# Editing a helical minibinder against 4-hydroxy-4-methyl-2-oxoglutarate aldolase

The target was a bacterial 4-hydroxy-4-methyl-2-oxoglutarate aldolase: MTRYIADYCDTYPDKVSVLGPGFTSYGGAVRCQGEIVTIQLDRNNSDLITLLRDENGRGKVVVVDARQAYFAIVGENLMKFAQASGYAGIIVNGYIRDTVQIADIPVALFALGICPRKYIPVTGGTRDIPLSFGGIEFRPGDYIYADADGVIVTKEAFETS

The starting design was a 63-residue minibinder: MSREEEVKIRLDELMKELDALEEEMDELEAHGLNSSGARAKYAEIEAEMDKLFKELMAIRAAQ

Computed backbone of the complex, before any changes:
Amino acid sequence: MTRYIADYCDTYPDKVSVLGPGFTSYGGAVRCQGEIVTIQLDRNNSDLITLLRDENGRGKVVVVDARQAYFAIVGENLMKFAQASGYAGIIVNGYIRDTVQIADIPVALFALGICPRKYIPVTGGTRDIPLSFGGIEFRPGDYIYADADGVIVTKEAFETS
Amino acid sequence: MSREEEVKIRLDELMKELDALEEEMDELEAHGLNSSGARAKYAEIEAEMDKLFKELMAIRAAQ
Repeated sequence: MTRYIADYCDTYPDKVSVLGPGFTSYGGAVRCQGEIVTIQLDRNNSDLITLLRDENGRGKVVVVDARQAYFAIVGENLMKFAQASGYAGIIVNGYIRDTVQIADIPVALFALGICPRKYIPVTGGTRDIPLSFGGIEFRPGDYIYADADGVIVTKEAFETS
Repeated sequence: MSREEEVKIRLDELMKELDALEEEMDELEAHGLNSSGARAKYAEIEAEMDKLFKELMAIRAAQ
């Protein structure tokens, strides 16, 4: 039986945190779920590239806090790395580009919007910390469900779809 | 080193080359200079990356 996040909200109202409005789905997959991996970026995406290239993404959703800087943090090549590494999806507190190409890559991507300019200066990011945005908290090891109606976080997976 | 690791390292190198070429093309074009050589190299790198991503996906699918 396919479950939607609206059904999880109805069934487990005390166990879900709902990501606030303003995040739009851009990925070639409209649904995803997985264990949360967090990264906070400081005006660059170099540590995000390393994560998506080098780590096994099976069963994982990456949550990226780009601090809403108006530069594209994710584009076509990072999405191709995410696909090749098996990541189910990426949630970005920030902006992305290459939306035409990304629509054909079967990985979920939620972001605040689009910016055609990629980030240029590079400083490091911070892995594996709690992130807070959209009115909720994303902790490493917690679980995400996402679909056309939005994104929810829970302490553990309920069921698979 | 596994082939999978070789492909990932090569893709990382090529992404850095694309970034450098984008900056070079932007600089040349901002000054009204010819960017056709940089554009040709950019296209070559994109074609190589497409092959490598397909190879990486094939390696993962065999696991």

The site on the target was mostly helical. It offered nonpolar surface at Ile49, Phe81 and Ala84, polar side chains at Asn77, Gln83 and Ser85, and charges at Arg53, Asp54, Glu76 and Lys80. Target loops added the positively charged Arg97 and Lys118.

The binder faced this site with two helices. The first presented Lys8, Leu11, Asp12, Met15, Asp19 and Glu22, and the second presented Phe53, Leu56, Met57 and Arg60.

All structures and binding effects here were computed, and only experiments could confirm them. Each round made one edit to the reference, meaning the best design up to that point, and was judged against it.

## Round 1: Phe53→Gln

Phe53→Gln, on the binder's second helix, underperformed the starting design in silico and was dropped. The phenyl ring had rested against the target's Lys80 and Phe81, whereas the glutamine variant could not be placed on the target with confidence. A polar amide was probably a poor substitute for a ring that could cover both an aromatic neighbour and the hydrocarbon stem of a lysine.

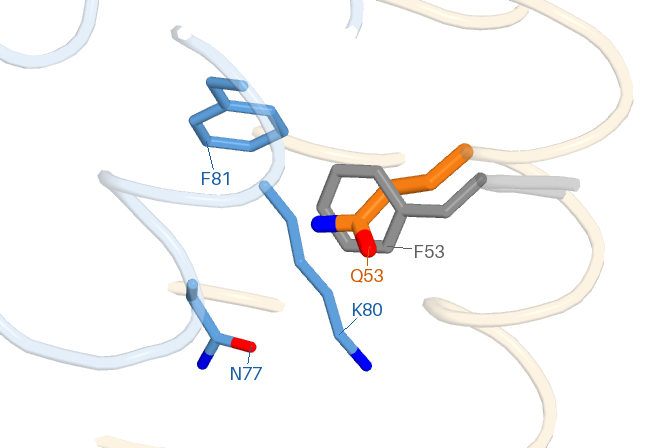
Binder Phe53→Gln, with the old side chain in gray, the new one in orange, and target Asn77, Lys80 and Phe81 in blue. Throughout, dashed lines are the polar contacts of just the one model drawn; some don't hold up in repeat predictions, and the text doesn't count them.

## Round 2: Asp12→Ile

Asp12→Ile, on the first helix, left predicted binding about the same, so the reference stood. Aspartate had formed a salt bridge with the target's Arg53. Isoleucine still touched that arginine and also met target Phe81, but could not pair with a charge. The new nonpolar contact may have roughly repaid the lost bridge.

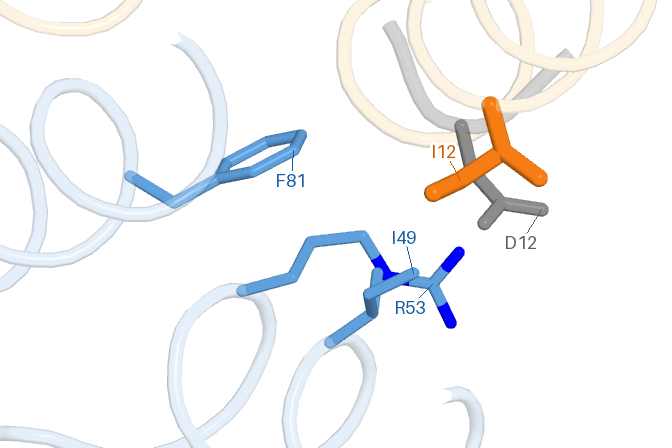
Binder Asp12→Ile beside target Ile49, Arg53 and Phe81.

## Round 3: Met57→Ile

Met57→Ile gave a predicted gain and became the new reference. Both side chains reached from the second helix to the target's Gln83 and Ala84, so the contacts alone did not explain the difference. One possibility is that isoleucine, with fewer rotatable bonds, gave up less freedom when settling onto the same surface.

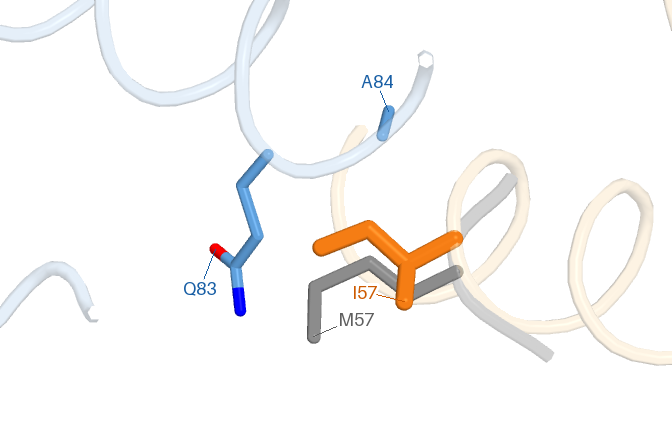
Binder Met57→Ile with target Gln83 and Ala84.

## Round 4: Asp19→Trp

Asp19→Trp was predicted to destabilize the complex and was set aside. This first-helix aspartate had made a salt bridge to Lys118 in a target loop. Tryptophan lay against that lysine and target Ile49, but brought no negative charge. Here, pairing charges seemed to be worth more than adding nonpolar surface.

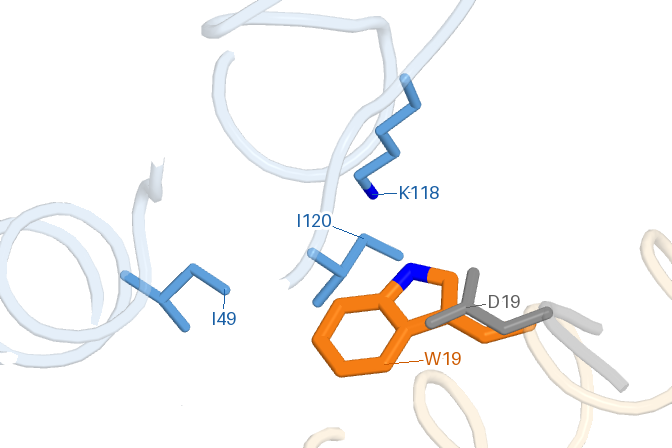
Binder Asp19→Trp near target Ile49, Lys118 and Ile120.

## Round 5: Met15→Ser

Met15→Ser produced a large predicted loss, and methionine stayed. From the first helix, it had extended over the target's Asn77 and Phe81. With serine, no reliable binding arrangement emerged. A short, polar side chain presumably could not span that distance or shield the target's aromatic ring from water.

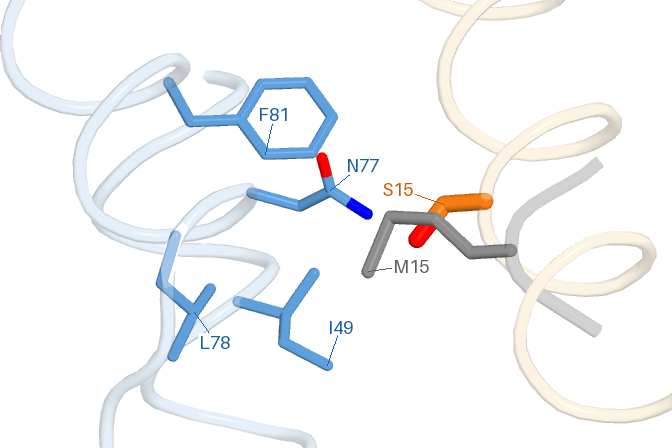
Binder Met15→Ser with target Ile49, Asn77, Leu78 and Phe81.

## Round 6: Phe53→Met

With Phe53→Met, the design underperformed the reference by a wide margin in silico, and the edit was discarded. In the reference, the ring lay against target Asn77, Lys80 and Phe81, while the variant's placement was uncertain. Methionine is also nonpolar, which suggested that this position depended on the broad, rigid shape of phenylalanine as well as its hydrophobicity.

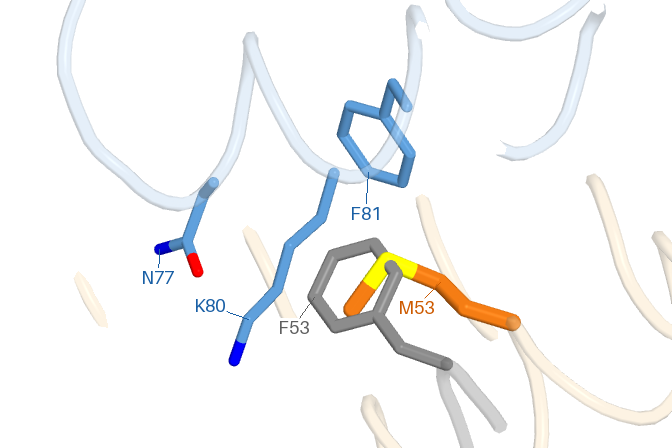
Binder Phe53→Met beside target Asn77, Lys80 and Phe81.

## Round 7: Arg60→Lys

Arg60→Lys, near the end of the second helix, was predicted to stabilize the complex and joined Ile57 in the reference. Arginine had touched target Ala84 and formed hydrogen bonds to target Ser85 and the backbone of target Arg53. In this round's structure, lysine kept only the Ala84 contact.

The contacts therefore did not account for the gain. Exposed hydrogen bonds compete with water and often contribute little, so a slimmer side chain may have fitted more easily at small cost.

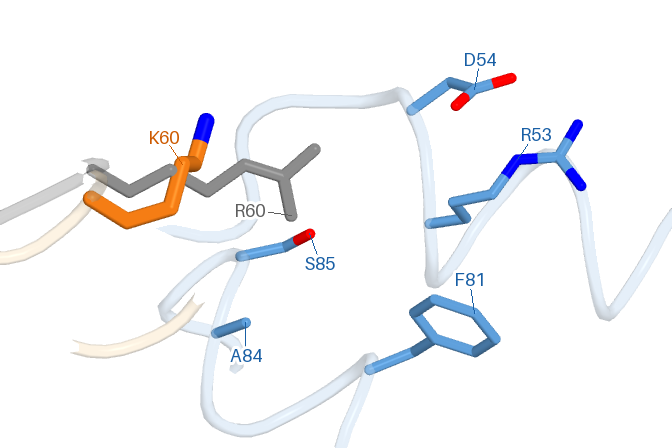
Binder Arg60→Lys with target Arg53, Asp54, Phe81, Ala84 and Ser85.

## Round 8: Asp12→Met

Asp12→Met outperformed the reference in silico and was carried forward with Ile57 and Lys60. The salt bridge to target Arg53 disappeared, and methionine instead lay across the target's Ile49, Arg53 and Phe81.

Isoleucine had made a similar trade in round 2, on an earlier reference, without reaching Ile49 and without a predicted gain. The longer, unbranched methionine plausibly covered enough extra nonpolar surface to make giving up the charge worthwhile.

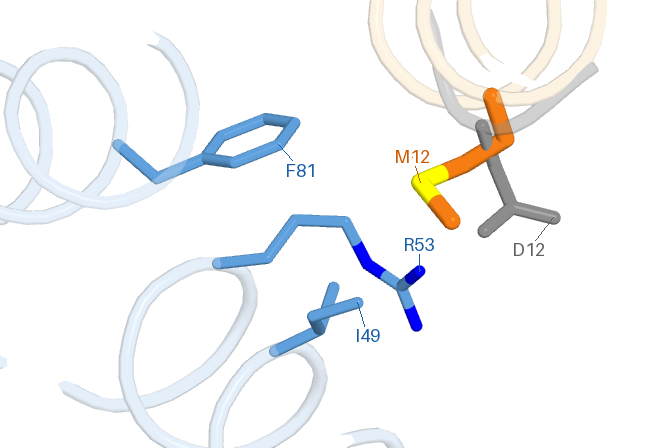
Binder Asp12→Met beside target Ile49, Arg53 and Phe81.

## Round 9: Asp19→Pro

Asp19→Pro brought a predicted loss and was not kept. Proline only grazed target Lys118, where aspartate had formed a salt bridge, and the binder's Glu22 also lost its bridges to target Arg97 and Lys118. Proline lacks the backbone NH needed for helical hydrogen bonding, so it may have disturbed the following turn. As with tryptophan, removing the negative charge was a likely cost too.

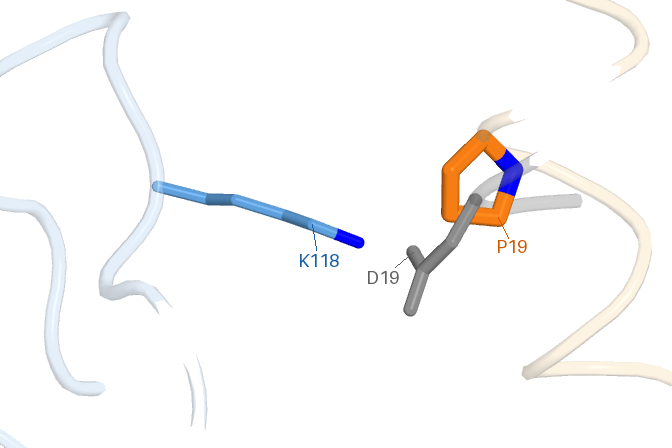
Binder Asp19→Pro with target Lys118.

## Round 10: Phe53→Glu

Phe53→Glu was predicted to destabilize the complex severely, leaving the reference unchanged. The ring had covered target Asn77, Lys80 and Phe81, and the variant had no dependable bound position. Glutamate could in principle pair with Lys80, but any such attraction apparently failed to make up for replacing a ring with a charge beside Phe81.

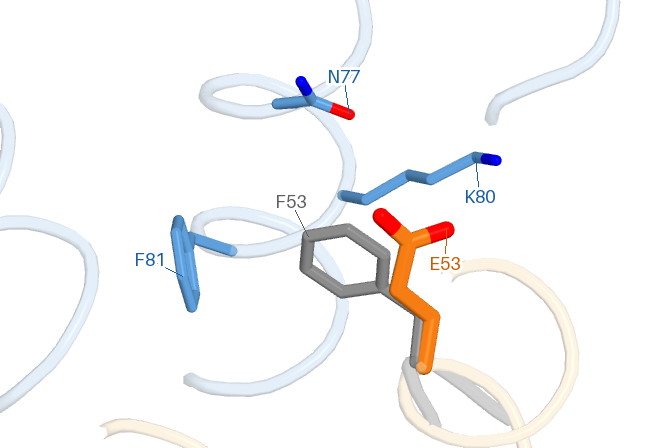
Binder Phe53→Glu, overlaid on the earlier design's pose, with target Asn77, Lys80 and Phe81.

## Round 11: Glu24→Leu

Glu24→Leu was neutral in silico and was not adopted. Neither side chain at this first-helix position made lasting contact with the target. The binder's Glu22 lost its salt bridge to target Lys118, which suggested that this particular pairing was dispensable on its own.

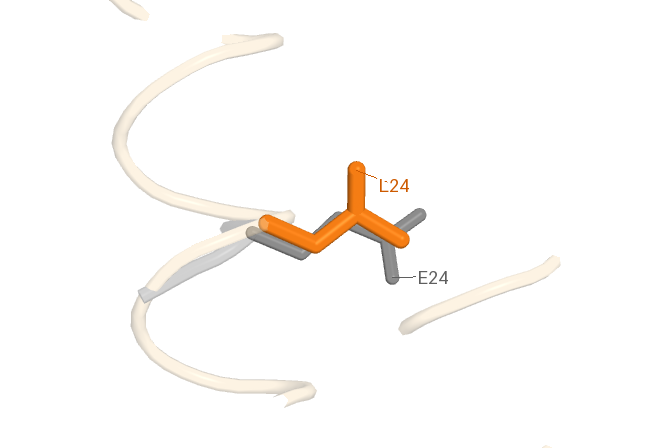
Binder Glu24→Leu, with no target residue close enough to draw.

## Round 12: Lys16→Gly

Lys16→Gly made no appreciable difference to predicted binding, and the reference kept its lysine. Neither residue engaged the target consistently from this spot on the first helix. This time binder Glu22 lost its bridge to target Arg97, again without evident cost. Glycine generally weakens helices, but no such penalty showed in the outcome.

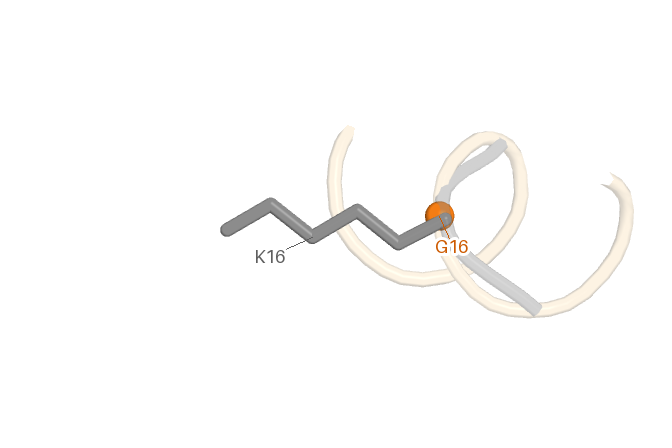
Binder Lys16→Gly, with no target residue near enough to be shown.

## Round 13: Phe53→Leu

Phe53→Leu led to a steep predicted loss and was rejected. Phenylalanine's contacts with target Asn77, Lys80 and Phe81 gave way to a complex of uncertain geometry. Leucine is hydrophobic and well suited to helices, yet it fared as methionine had, strengthening the inference that the ring's size and flat face mattered.

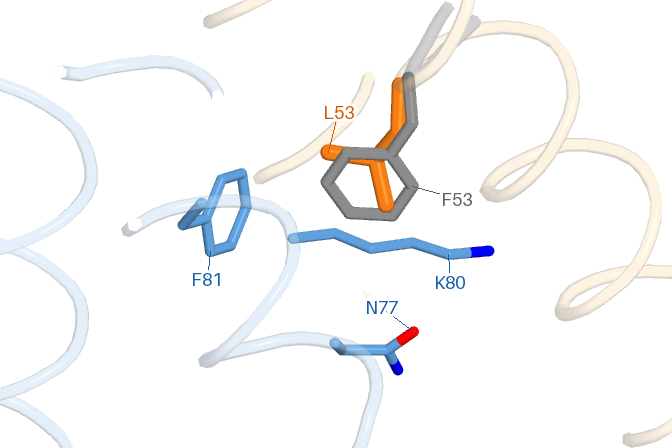
Binder Phe53→Leu near target Asn77, Lys80 and Phe81.

## Round 14: Leu11→Phe

Leu11→Phe, on the first helix, heavily underperformed in silico, so leucine remained. It had nestled against target Phe81, whereas the variant could not be positioned reliably. Aromatic rings can pair well when there is room, but here the larger side chain may have crowded a spot shared with the binder's Met12 and Met15.

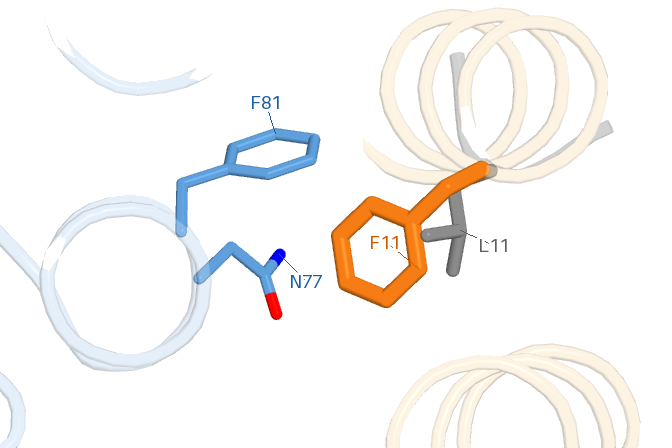
Binder Leu11→Phe with target Asn77 and Phe81.

## Round 15: Ile45→Val

Ile45→Val came out about level with the reference in silico and was not carried forward. This second-helix position had no persistent target contact with either residue. Trimming a single carbon away from the interface evidently changed little.

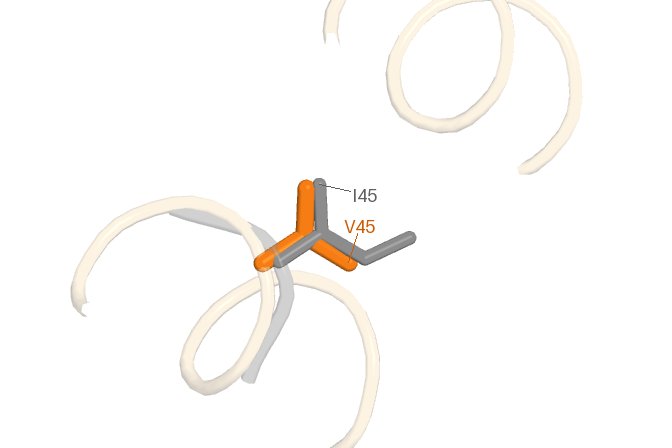
Binder Ile45→Val, with no target residue within drawing distance.

## Round 16: Phe53→Gln

Phe53→Gln, now tried alongside Met12, Ile57 and Lys60, gave a large predicted loss and was dropped again. The ring had met target Asn77, Lys80 and Phe81, and glutamine once more left the binder's placement in doubt. The setback was greater than in round 1, perhaps because the improved reference had more to lose.

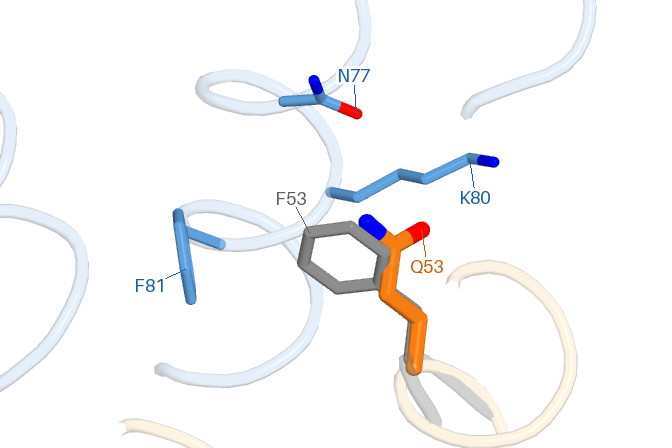
Binder Phe53→Gln, superimposed on the earlier design's pose, with target Asn77, Lys80 and Phe81.

## Round 17: Lys60→Glu

Lys60→Glu underperformed in silico, and lysine was retained. In the current reference it touched target Ala84 and Ser85, while glutamate reached only Ala84. Either the lost contact or the reversed charge could have contributed, the latter possibly through repulsion from the target's Asp54, though no such contact appeared.

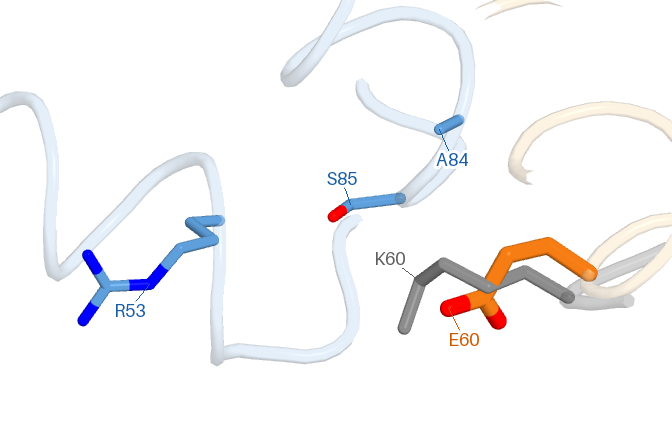
Binder Lys60→Glu beside target Arg53, Ala84 and Ser85.

## Round 18: Lys60→Met

Lys60→Met yielded neither a predicted gain nor a loss, so the reference held. Like glutamate, methionine kept the contact with target Ala84 and lost the one with Ser85. Neither Ser85 contact nor a positive charge therefore seemed essential. Glutamate's negative charge or shorter nonpolar stem was the likelier problem in round 17.

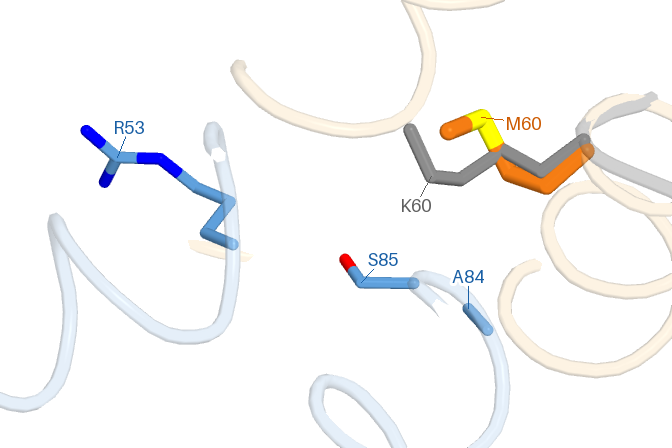
Binder Lys60→Met with target Arg53, Ala84 and Ser85.

## Round 19: Leu11→Lys

Leu11→Lys was predicted to destabilize the complex greatly and was discarded. Leucine had sat against target Phe81, and no trustworthy bound arrangement was found with lysine. Burying a charge there would probably be costly. Together with round 14, this pointed to a position sensitive to both shape and polarity.

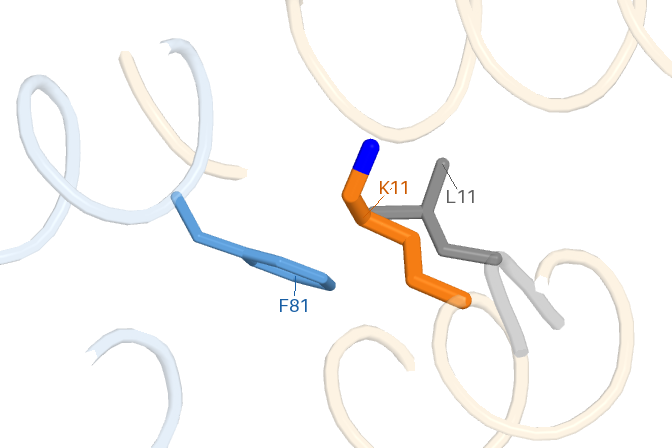
Binder Leu11→Lys beside target Phe81.

## The design with Asp12→Met, Met57→Ile and Arg60→Lys

The best design overall was the reference established in round 8: MSREEEVKIRLMELMKELDALEEEMDELEAHGLNSSGARAKYAEIEAEMDKLFKELIAIKAAQ

It far outperformed the starting design in silico, and its interface was modelled with confidence.

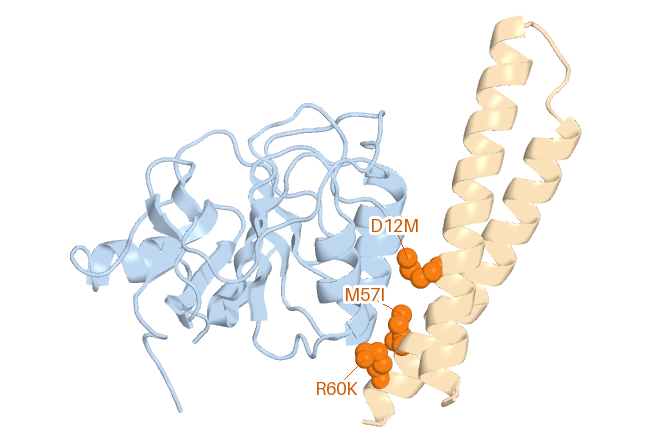
The whole final complex, with the target in pale blue, the binder in pale orange, and the edited side chains Met12, Ile57 and Lys60 as orange spheres.

## What this target wants from a binder

The predictions favored a close-fitting nonpolar cluster around the target's Phe81, built from binder Leu11, Met12, Met15, Phe53 and Leu56. Phenylalanine outperformed every replacement tried at position 53, although no other aromatic was tested. Position 11 preferred leucine to a bulkier or charged residue, and positions 12 and 15 did best with methionine's long, nonpolar reach. Beside target Ala84, the preferred residues were isoleucine at 57 and lysine or methionine at 60.

Around that cluster, the predictions favored an acidic residue at binder position 19, facing target Lys118. Binder Glu22 bridged to target Arg97 and Lys118, though either link alone seemed expendable. The final model also paired binder Lys8 with target Asp54 and binder Asp50 with target Lys80, and left binder Glu46 near the like-charged target Glu76. Positions 8, 22, 46, 50 and 56 were never edited, so their preferences remained open.

The edits to avoid, by these predictions, were removing the ring at binder position 53, putting a small polar residue at 15, adding bulk or charge at 11, trading the acid at 19 for tryptophan or proline, and placing a negative charge at 60.